# Mutating an antibody Fv against a DUF1918 protein

The target is a bacterial DUF1918 domain-containing protein.

Target sequence: MSMQRIRDYYGVPAKRGMRVTVDGKPGVITGTTRGPMHLRVRFDHAPKHTIPAHPTWEVEYNNPETETTP

Starting antibody Fv, numbered sequentially along each chain: VH: EVQLVESGGGLVQPGGSLRLSCVASGFNMIYYYMNWVRQAPGKGLEWLSYISGLFGFTYYADSVKGRFTISRDNAKNSMYLQMNSLRAEDTAVYYCVRLPDDLYDESGELFDSSWGQGTLVTVSS VL: DIVMTQSPLSLPVTPGEPASISCRSSQSLLFDGKNLLDWYLQKPGQSPQLLIYLASNRASGVPDRFSGSGSGTDFTLKISRVEAEDVGVYYCMQSLDPYTFGQGTRLEIK

Backbone model:
Amino acid sequence: MSMQRIRDYYGVPAKRGMRVTVDGKPGVITGTTRGPMHLRVRFDHAPKHTIPAHPTWEVEYNNPETETTP
Amino acid sequence: EVQLVESGGGLVQPGGSLRLSCVASGFNMIYYYMNWVRQAPGKGLEWLSYISGLFGFTYYADSVKGRFTISRDNAKNSMYLQMNSLRAEDTAVYYCVRLPDDLYDESGELFDSSWGQGTLVTVSS
Amino acid sequence: DIVMTQSPLSLPVTPGEPASISCRSSQSLLFDGKNLLDWYLQKPGQSPQLLIYLASNRASGVPDRFSGSGSGTDFTLKISRVEAEDVGVYYCMQSLDPYTFGQGTRLEIK
């Protein structure tokens, strides 16, 4: 199961492909780093690169189940 | 072409302080973890610390925690190591290093490693 | 802390013969189907260079006589035919939490 260690260690609902906001900037979780064991995020405003982000620092995990309106 | 250039090494007495610098070219540090690794004369490699890219998260090996501080200046594409309370066992060549930090292959460029030539720190009375 | 143990620490070889270096970790390096173990070579007078990443993948420009294998806690670097340019110290490195090098294996021509 991808990213399960991140979820368990940090207590966050992170998974690959999930939309997030990091320090007010929207993006998508593309995976984890190794070594530091953090997230990699592709930000919408800078889509050519991914940037390491700490899983509990200023991250809003955007849950897609809130989209069930007609 | 990726290059890392360390500077600031020298001779210092025990209990003294020294600040190392590393300037990167050929890539932008904001996208990577940057690391310090040292090697005492005739000895193996010891990882010391990392700093994350844009957001600047840090972590330290127990051997240097509380004495060394890693930092960066994004405008200068530079990384630093402030070393305080130096001891004889801190004598080593200090390398500025970009270590592989990607688990997945999506970017393709994060699986490589780059090392500076090192700067010598000698702690002796 | 994850302890990385290499053997042998000194490895004299005859040119043209195979060489094998072992690396063990104090805990499994398997994470999400990948082994977080890299191999480095430090040639005399040079900075370390990456040889193998994620246990078995050759880094760019590394000759195919170098290969890595293993999983979990036990890993092996093999050189199918040692050449004079392969002299140096070989290090394994774990990248699970966050980084630890093995103590190194010095390969020499005898």

All the structures and changes in binding described here are computed predictions, not measurements.

## Design 1: heavy-chain Asp101

In the heavy-chain aspartate 101 to serine variant, the predicted hold on the target is essentially unchanged. Asp101 forms a salt bridge with target Arg40 and a backbone-to-backbone hydrogen bond with target Arg34. Serine keeps the backbone bond and hydrogen-bonds to Arg40, suggesting that a neutral polar group can stand in for the charge. The parent sequence, meaning the best design so far, keeps aspartate.

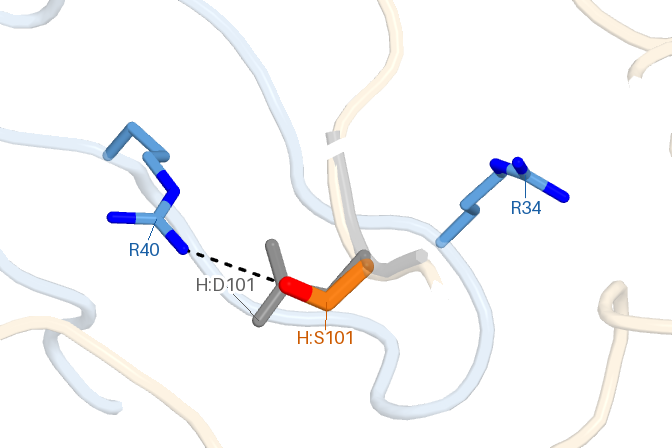
Heavy-chain aspartate 101 (gray) to serine (orange), with target Arg34 and Arg40 in blue. Here and below, any dashes link polar atoms that lie close in one sampled model; the text goes by what most predictions agree on, which may be fewer bonds.

## Design 2: heavy-chain Glu109

Heavy-chain glutamate 109 to glutamine is assessed here, and its predicted binding is on par with that of the parent sequence. Glu109 has no lasting contact with the target, and glutamine only grazes target His49 and Thr50. The charge probably matters little at such a peripheral position, and glutamate stays.

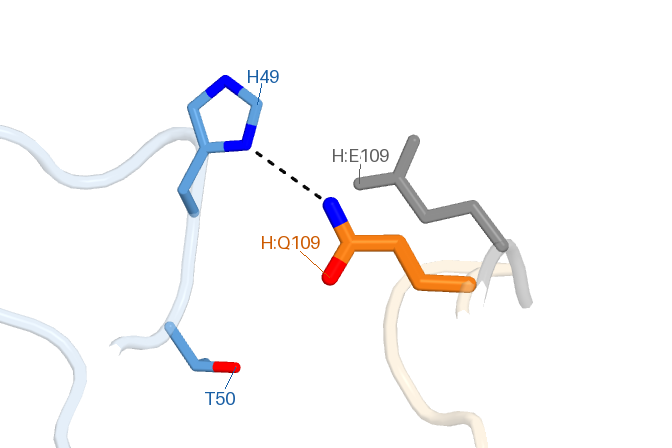
Heavy-chain glutamate 109 to glutamine, with target His49 and Thr50.

## Design 3: heavy-chain Leu110

When heavy-chain leucine 110 to phenylalanine is modeled, the complex is about as stable as before. Both side chains rest against target Arg40. Elsewhere, heavy-chain Tyr33 gains a hydrogen bond to target Thr33 and heavy-chain Leu103 meets target Arg34, yet these additions bring no clear benefit. Leucine is retained.

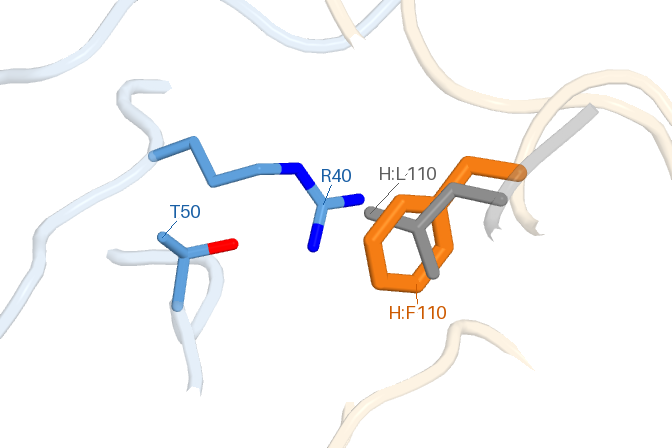
Heavy-chain leucine 110 to phenylalanine, with target Arg40 and Thr50.

## Design 4: heavy-chain Leu103

For heavy-chain leucine 103 to isoleucine, the prediction is no real change from the parent sequence. Leucine brushes target Thr32, whereas isoleucine lies against target Arg34. Moving the branch point shifts the contact without an evident advantage, so the mutation is set aside.

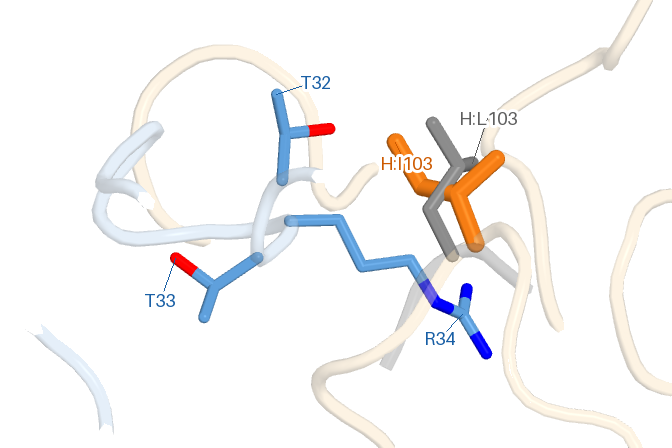
Heavy-chain leucine 103 to isoleucine, with target Thr32, Thr33 and Arg34.

## Design 5: heavy-chain Phe111

Heavy-chain phenylalanine 111 to asparagine leaves the predicted hold on the target tighter. Phe111, in CDR-H3, makes no consistent target contact, but asparagine hydrogen-bonds to target Arg34. An amide oxygen is a good acceptor for arginine's guanidinium group, so the gain plausibly comes from giving this loop residue another polar partner.

The surroundings also adjust and may contribute. Heavy-chain Tyr33 gains a hydrogen bond to target Thr33, and heavy-chain Leu103 and Tyr104 settle against target Arg34 and Thr32, respectively. Heavy-chain Tyr31 loses its backbone hydrogen bond to target Arg40. Asn111 enters the parent sequence.

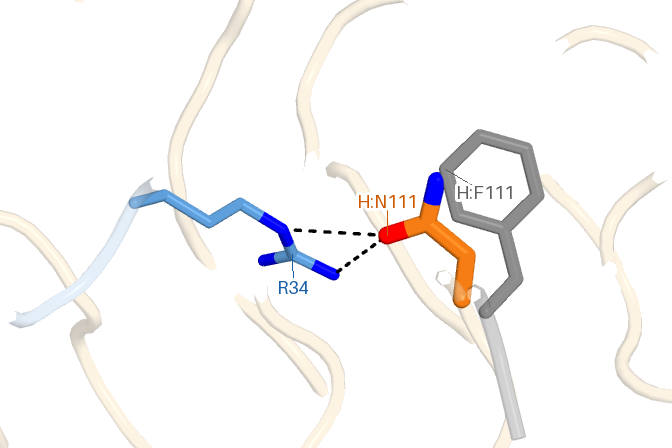
Heavy-chain phenylalanine 111 to asparagine, with target Arg34.

## Design 6: light-chain Phe31

In the light-chain phenylalanine 31 to leucine variant, the antibody's hold is predicted to be stronger. Phe31, in CDR-L1, lies against target Arg5, Ile6 and Met37, while leucine contacts Met1 and Ser2 at the target's N-terminus. Neighboring light-chain Asp32 now touches Met1 and hydrogen-bonds to both the backbone and side chain of Ser2.

The smaller residue may let this loop fit the N-terminus more closely. That apparently outweighs the loss of heavy-chain contacts from Tyr33 to target Thr33, Phe55 to target Ala53 and Tyr104 to target Arg16. Light-chain Leu31 joins heavy-chain Asn111 in the parent sequence.

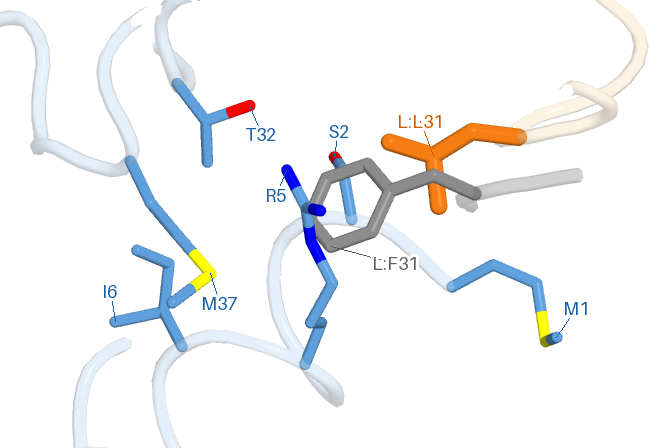
Light-chain phenylalanine 31 to leucine, with target Met1, Ser2, Arg5, Ile6 and Met37.

## Design 7: light-chain Pro98

The mutation assessed here is light-chain proline 98 to methionine, and its computed binding roughly matches that of the parent sequence. Pro98, in CDR-L3, sits against target Gly35. Methionine, which unlike proline has a backbone NH, makes a backbone-to-backbone hydrogen bond with that glycine instead. Neither this exchange nor new heavy-chain contacts with target Thr33 and Arg16 yield a net gain, and proline stays.

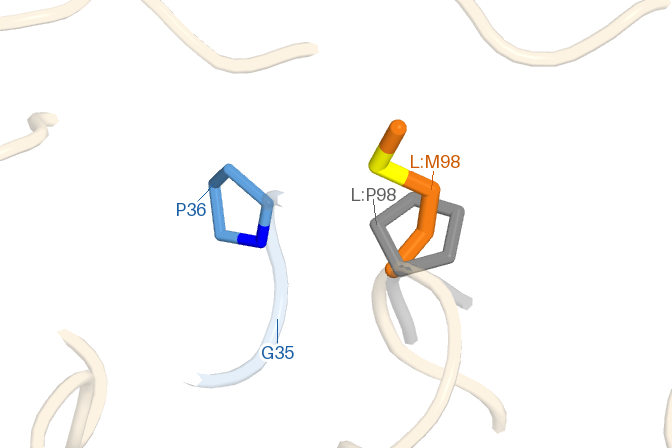
Light-chain proline 98 to methionine, with target Gly35 and Pro36.

## Design 8: heavy-chain Tyr104

When heavy-chain tyrosine 104 to isoleucine is modeled, the stability of the complex is largely unaffected. In the current parent sequence, Tyr104 hydrogen-bonds to target Ser2. Isoleucine loses that bond and only skims target Thr30 and Gly31, so the bond appears dispensable. With nothing gained, tyrosine remains.

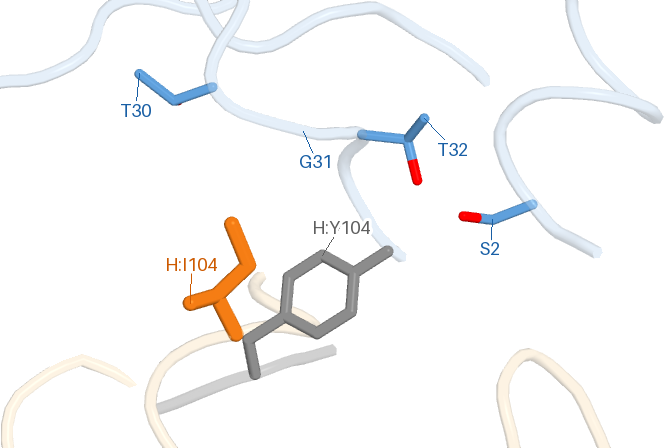
Heavy-chain tyrosine 104 to isoleucine, with target Ser2, Thr30, Gly31 and Thr32.

## Design 9: light-chain Leu96

For light-chain leucine 96 to isoleucine, computed binding shows no appreciable change. Both residues hydrogen-bond to target Arg5 through the CDR-L3 backbone, which probably explains why side-chain branching makes little difference. The mutation is not carried forward.

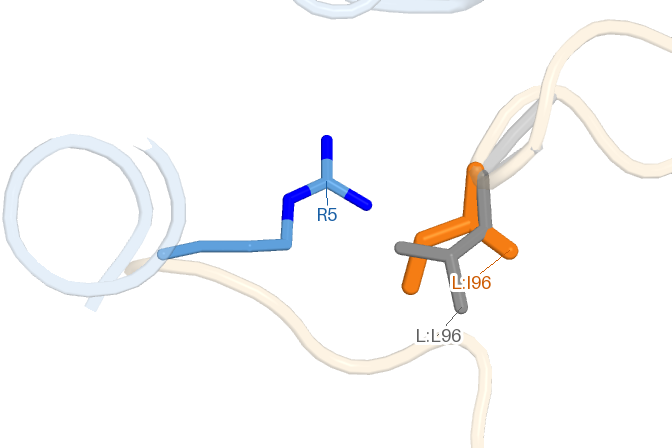
Light-chain leucine 96 to isoleucine, with target Arg5.

## Design 10: light-chain Leu96

Light-chain leucine 96 to valine leaves the expected hold about as it was. Valine is shorter by a carbon but preserves the backbone hydrogen bond to target Arg5. Leucine's extra reach seems to add little, and the parent sequence is unchanged.

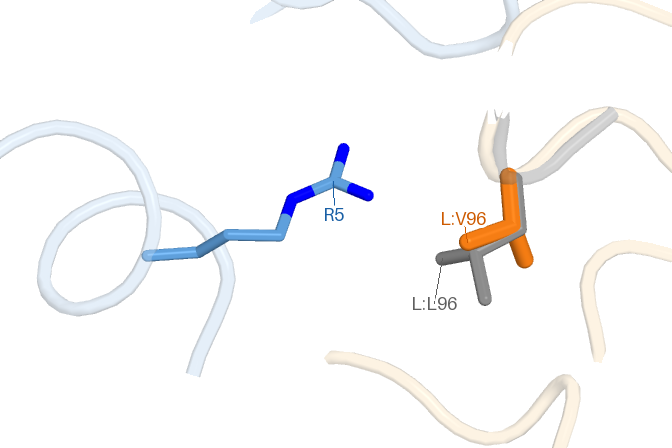
Light-chain leucine 96 to valine, with target Arg5.

## Design 11: heavy-chain Phe55

In the heavy-chain phenylalanine 55 to tryptophan variant, the predicted hold is much the same. Phe55, in CDR-H2, covers a hydrophobic patch formed by target Val22, Phe43, Ile51 and Trp57. Tryptophan gives up Ile51 while reaching target Asp23 and Ala53. The larger ring seems to redistribute the packing without improving it, so phenylalanine stays.

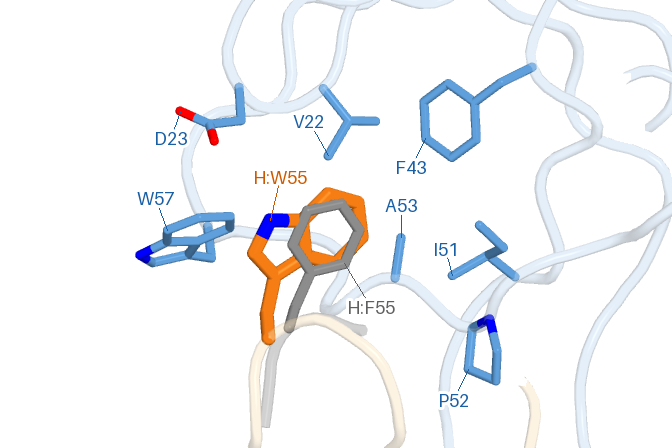
Heavy-chain phenylalanine 55 to tryptophan, with target Val22, Asp23, Phe43, Ile51, Ala53 and Trp57.

## Design 12: light-chain Asp32

Light-chain aspartate 32 to leucine is assessed next, and its predicted binding is far weaker than that of the parent sequence. Asp32 rests against target Met1 and Ser2 and hydrogen-bonds to the serine's backbone and side chain. Leucine still touches Ser2, but its hydrocarbon side chain cannot accept hydrogen bonds, a likely cause of the drop.

Light-chain Leu31 also loses contact with target Met1. At target Arg40, the backbone hydrogen bond from heavy-chain Asp101 and the packing from heavy-chain Asp102 disappear. Aspartate is retained.

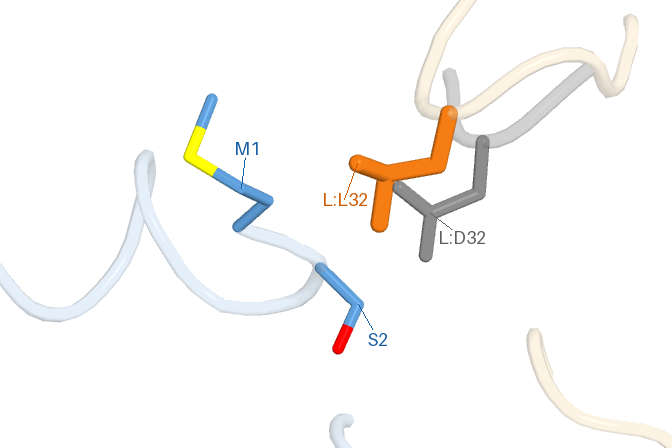
Light-chain aspartate 32 to leucine, with target Met1 and Ser2.

## Design 13: light-chain Asp32

When light-chain aspartate 32 to valine is modeled, the complex is greatly destabilized. Valine preserves the packing against both target Met1 and Ser2, but the hydrogen bonds vanish, and the same secondary contacts are lost as with leucine. Since nonpolar residues of different shapes both fare badly, this position probably depends on aspartate's polar chemistry. The mutation is discarded.

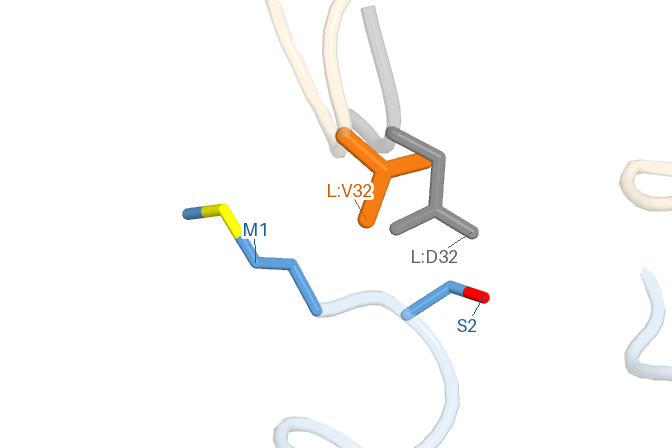
Light-chain aspartate 32 to valine, with target Met1 and Ser2.

## Design 14: heavy-chain Pro100

For heavy-chain proline 100 to valine, the prediction is a large regression from the parent sequence. Proline hardly reaches target Arg34 and valine contacts it more fully, so the direct contacts do not explain the result. However, adjacent heavy-chain Asp101 loses its backbone hydrogen bond to target Arg40. Proline's ring restricts the backbone and may hold CDR-H3 in a shape suited to these arginines. Proline stays.

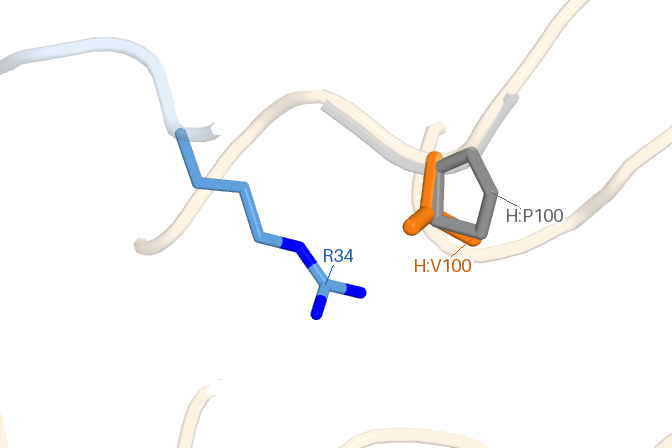
Heavy-chain proline 100 to valine, with target Arg34.

## Design 15: heavy-chain Tyr50

Heavy-chain tyrosine 50 to alanine leaves the modeled hold much looser. Tyr50, in CDR-H2, presses against target Pro36 and His38, whose rings suit an aromatic partner. Alanine retains only a faint contact with Pro36. Heavy-chain Phe57 and Tyr59 pick up contacts on this target loop, with Phe57 leaving target Ala53, but apparently cannot make up for the missing ring. Tyrosine is kept.

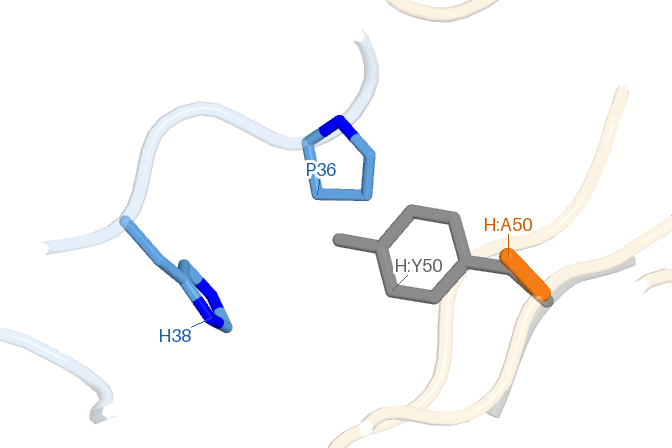
Heavy-chain tyrosine 50 to alanine, with target Pro36 and His38.

## Design 16: light-chain Leu96

In the light-chain leucine 96 to phenylalanine variant, the predicted hold is effectively unchanged. The backbone hydrogen bond to target Arg5 persists, as it does with isoleucine and valine, supporting the view that this position works through its main chain. Leucine remains.

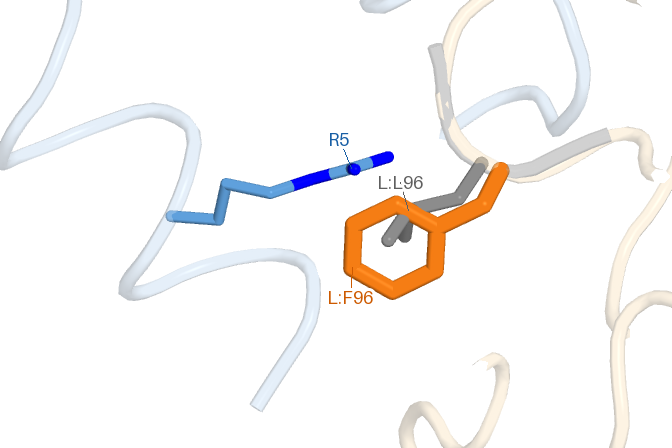
Light-chain leucine 96 to phenylalanine, with target Arg5.

## The final sequence

The best design is Design 6, which combines heavy-chain phenylalanine 111 to asparagine with light-chain phenylalanine 31 to leucine. It is predicted to bind far better than the starting antibody, and its interface is modeled with confidence.

Final sequence: VH: EVQLVESGGGLVQPGGSLRLSCVASGFNMIYYYMNWVRQAPGKGLEWLSYISGLFGFTYYADSVKGRFTISRDNAKNSMYLQMNSLRAEDTAVYYCVRLPDDLYDESGELNDSSWGQGTLVTVSS VL: DIVMTQSPLSLPVTPGEPASISCRSSQSLLLDGKNLLDWYLQKPGQSPQLLIYLASNRASGVPDRFSGSGSGTDFTLKISRVEAEDVGVYYCMQSLDPYTFGQGTRLEIK

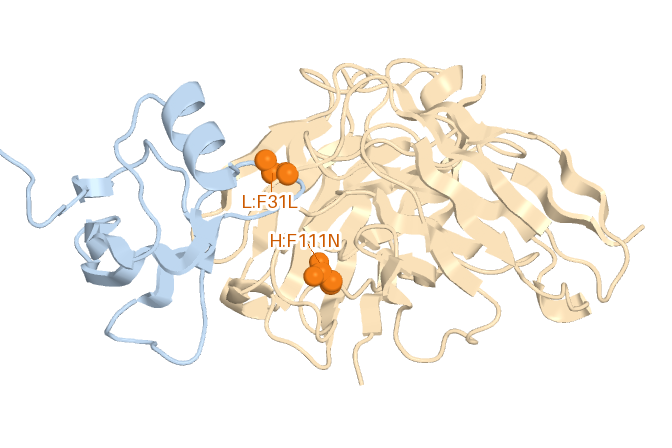
The whole final complex, with the target in pale blue, the antibody in pale orange and the side chains that differ from the start as orange spheres.

## What this target wants from a binder

The predictions favor polar partners around the target's arginines. Target Arg34 takes a salt bridge from light-chain Asp38 and hydrogen bonds from light-chain Ser95, heavy-chain Asn111 and the CDR-H3 backbone, with leucines packed alongside. Target Arg40 pairs with heavy-chain Asp101 and Asp102, although serine is tolerated at 101 in the starting antibody.

They also favor aromatic rings at heavy-chain 33 and 50 against target Pro36 and His38, and phenylalanine or tryptophan at heavy-chain 55 over the hydrophobic patch. At the target's N-terminus, the preferred pairing is light-chain Leu31 beside a hydrogen-bonding Asp32.

The substitutions tried at light-chain 96 and 98 and heavy-chain 103, 104, 109 and 110 make little predicted difference, even when they add contacts. The changes the predictions argue against are a nonpolar residue at light-chain 32, removal of the ring at heavy-chain 50, and replacement of heavy-chain Pro100, at least by valine.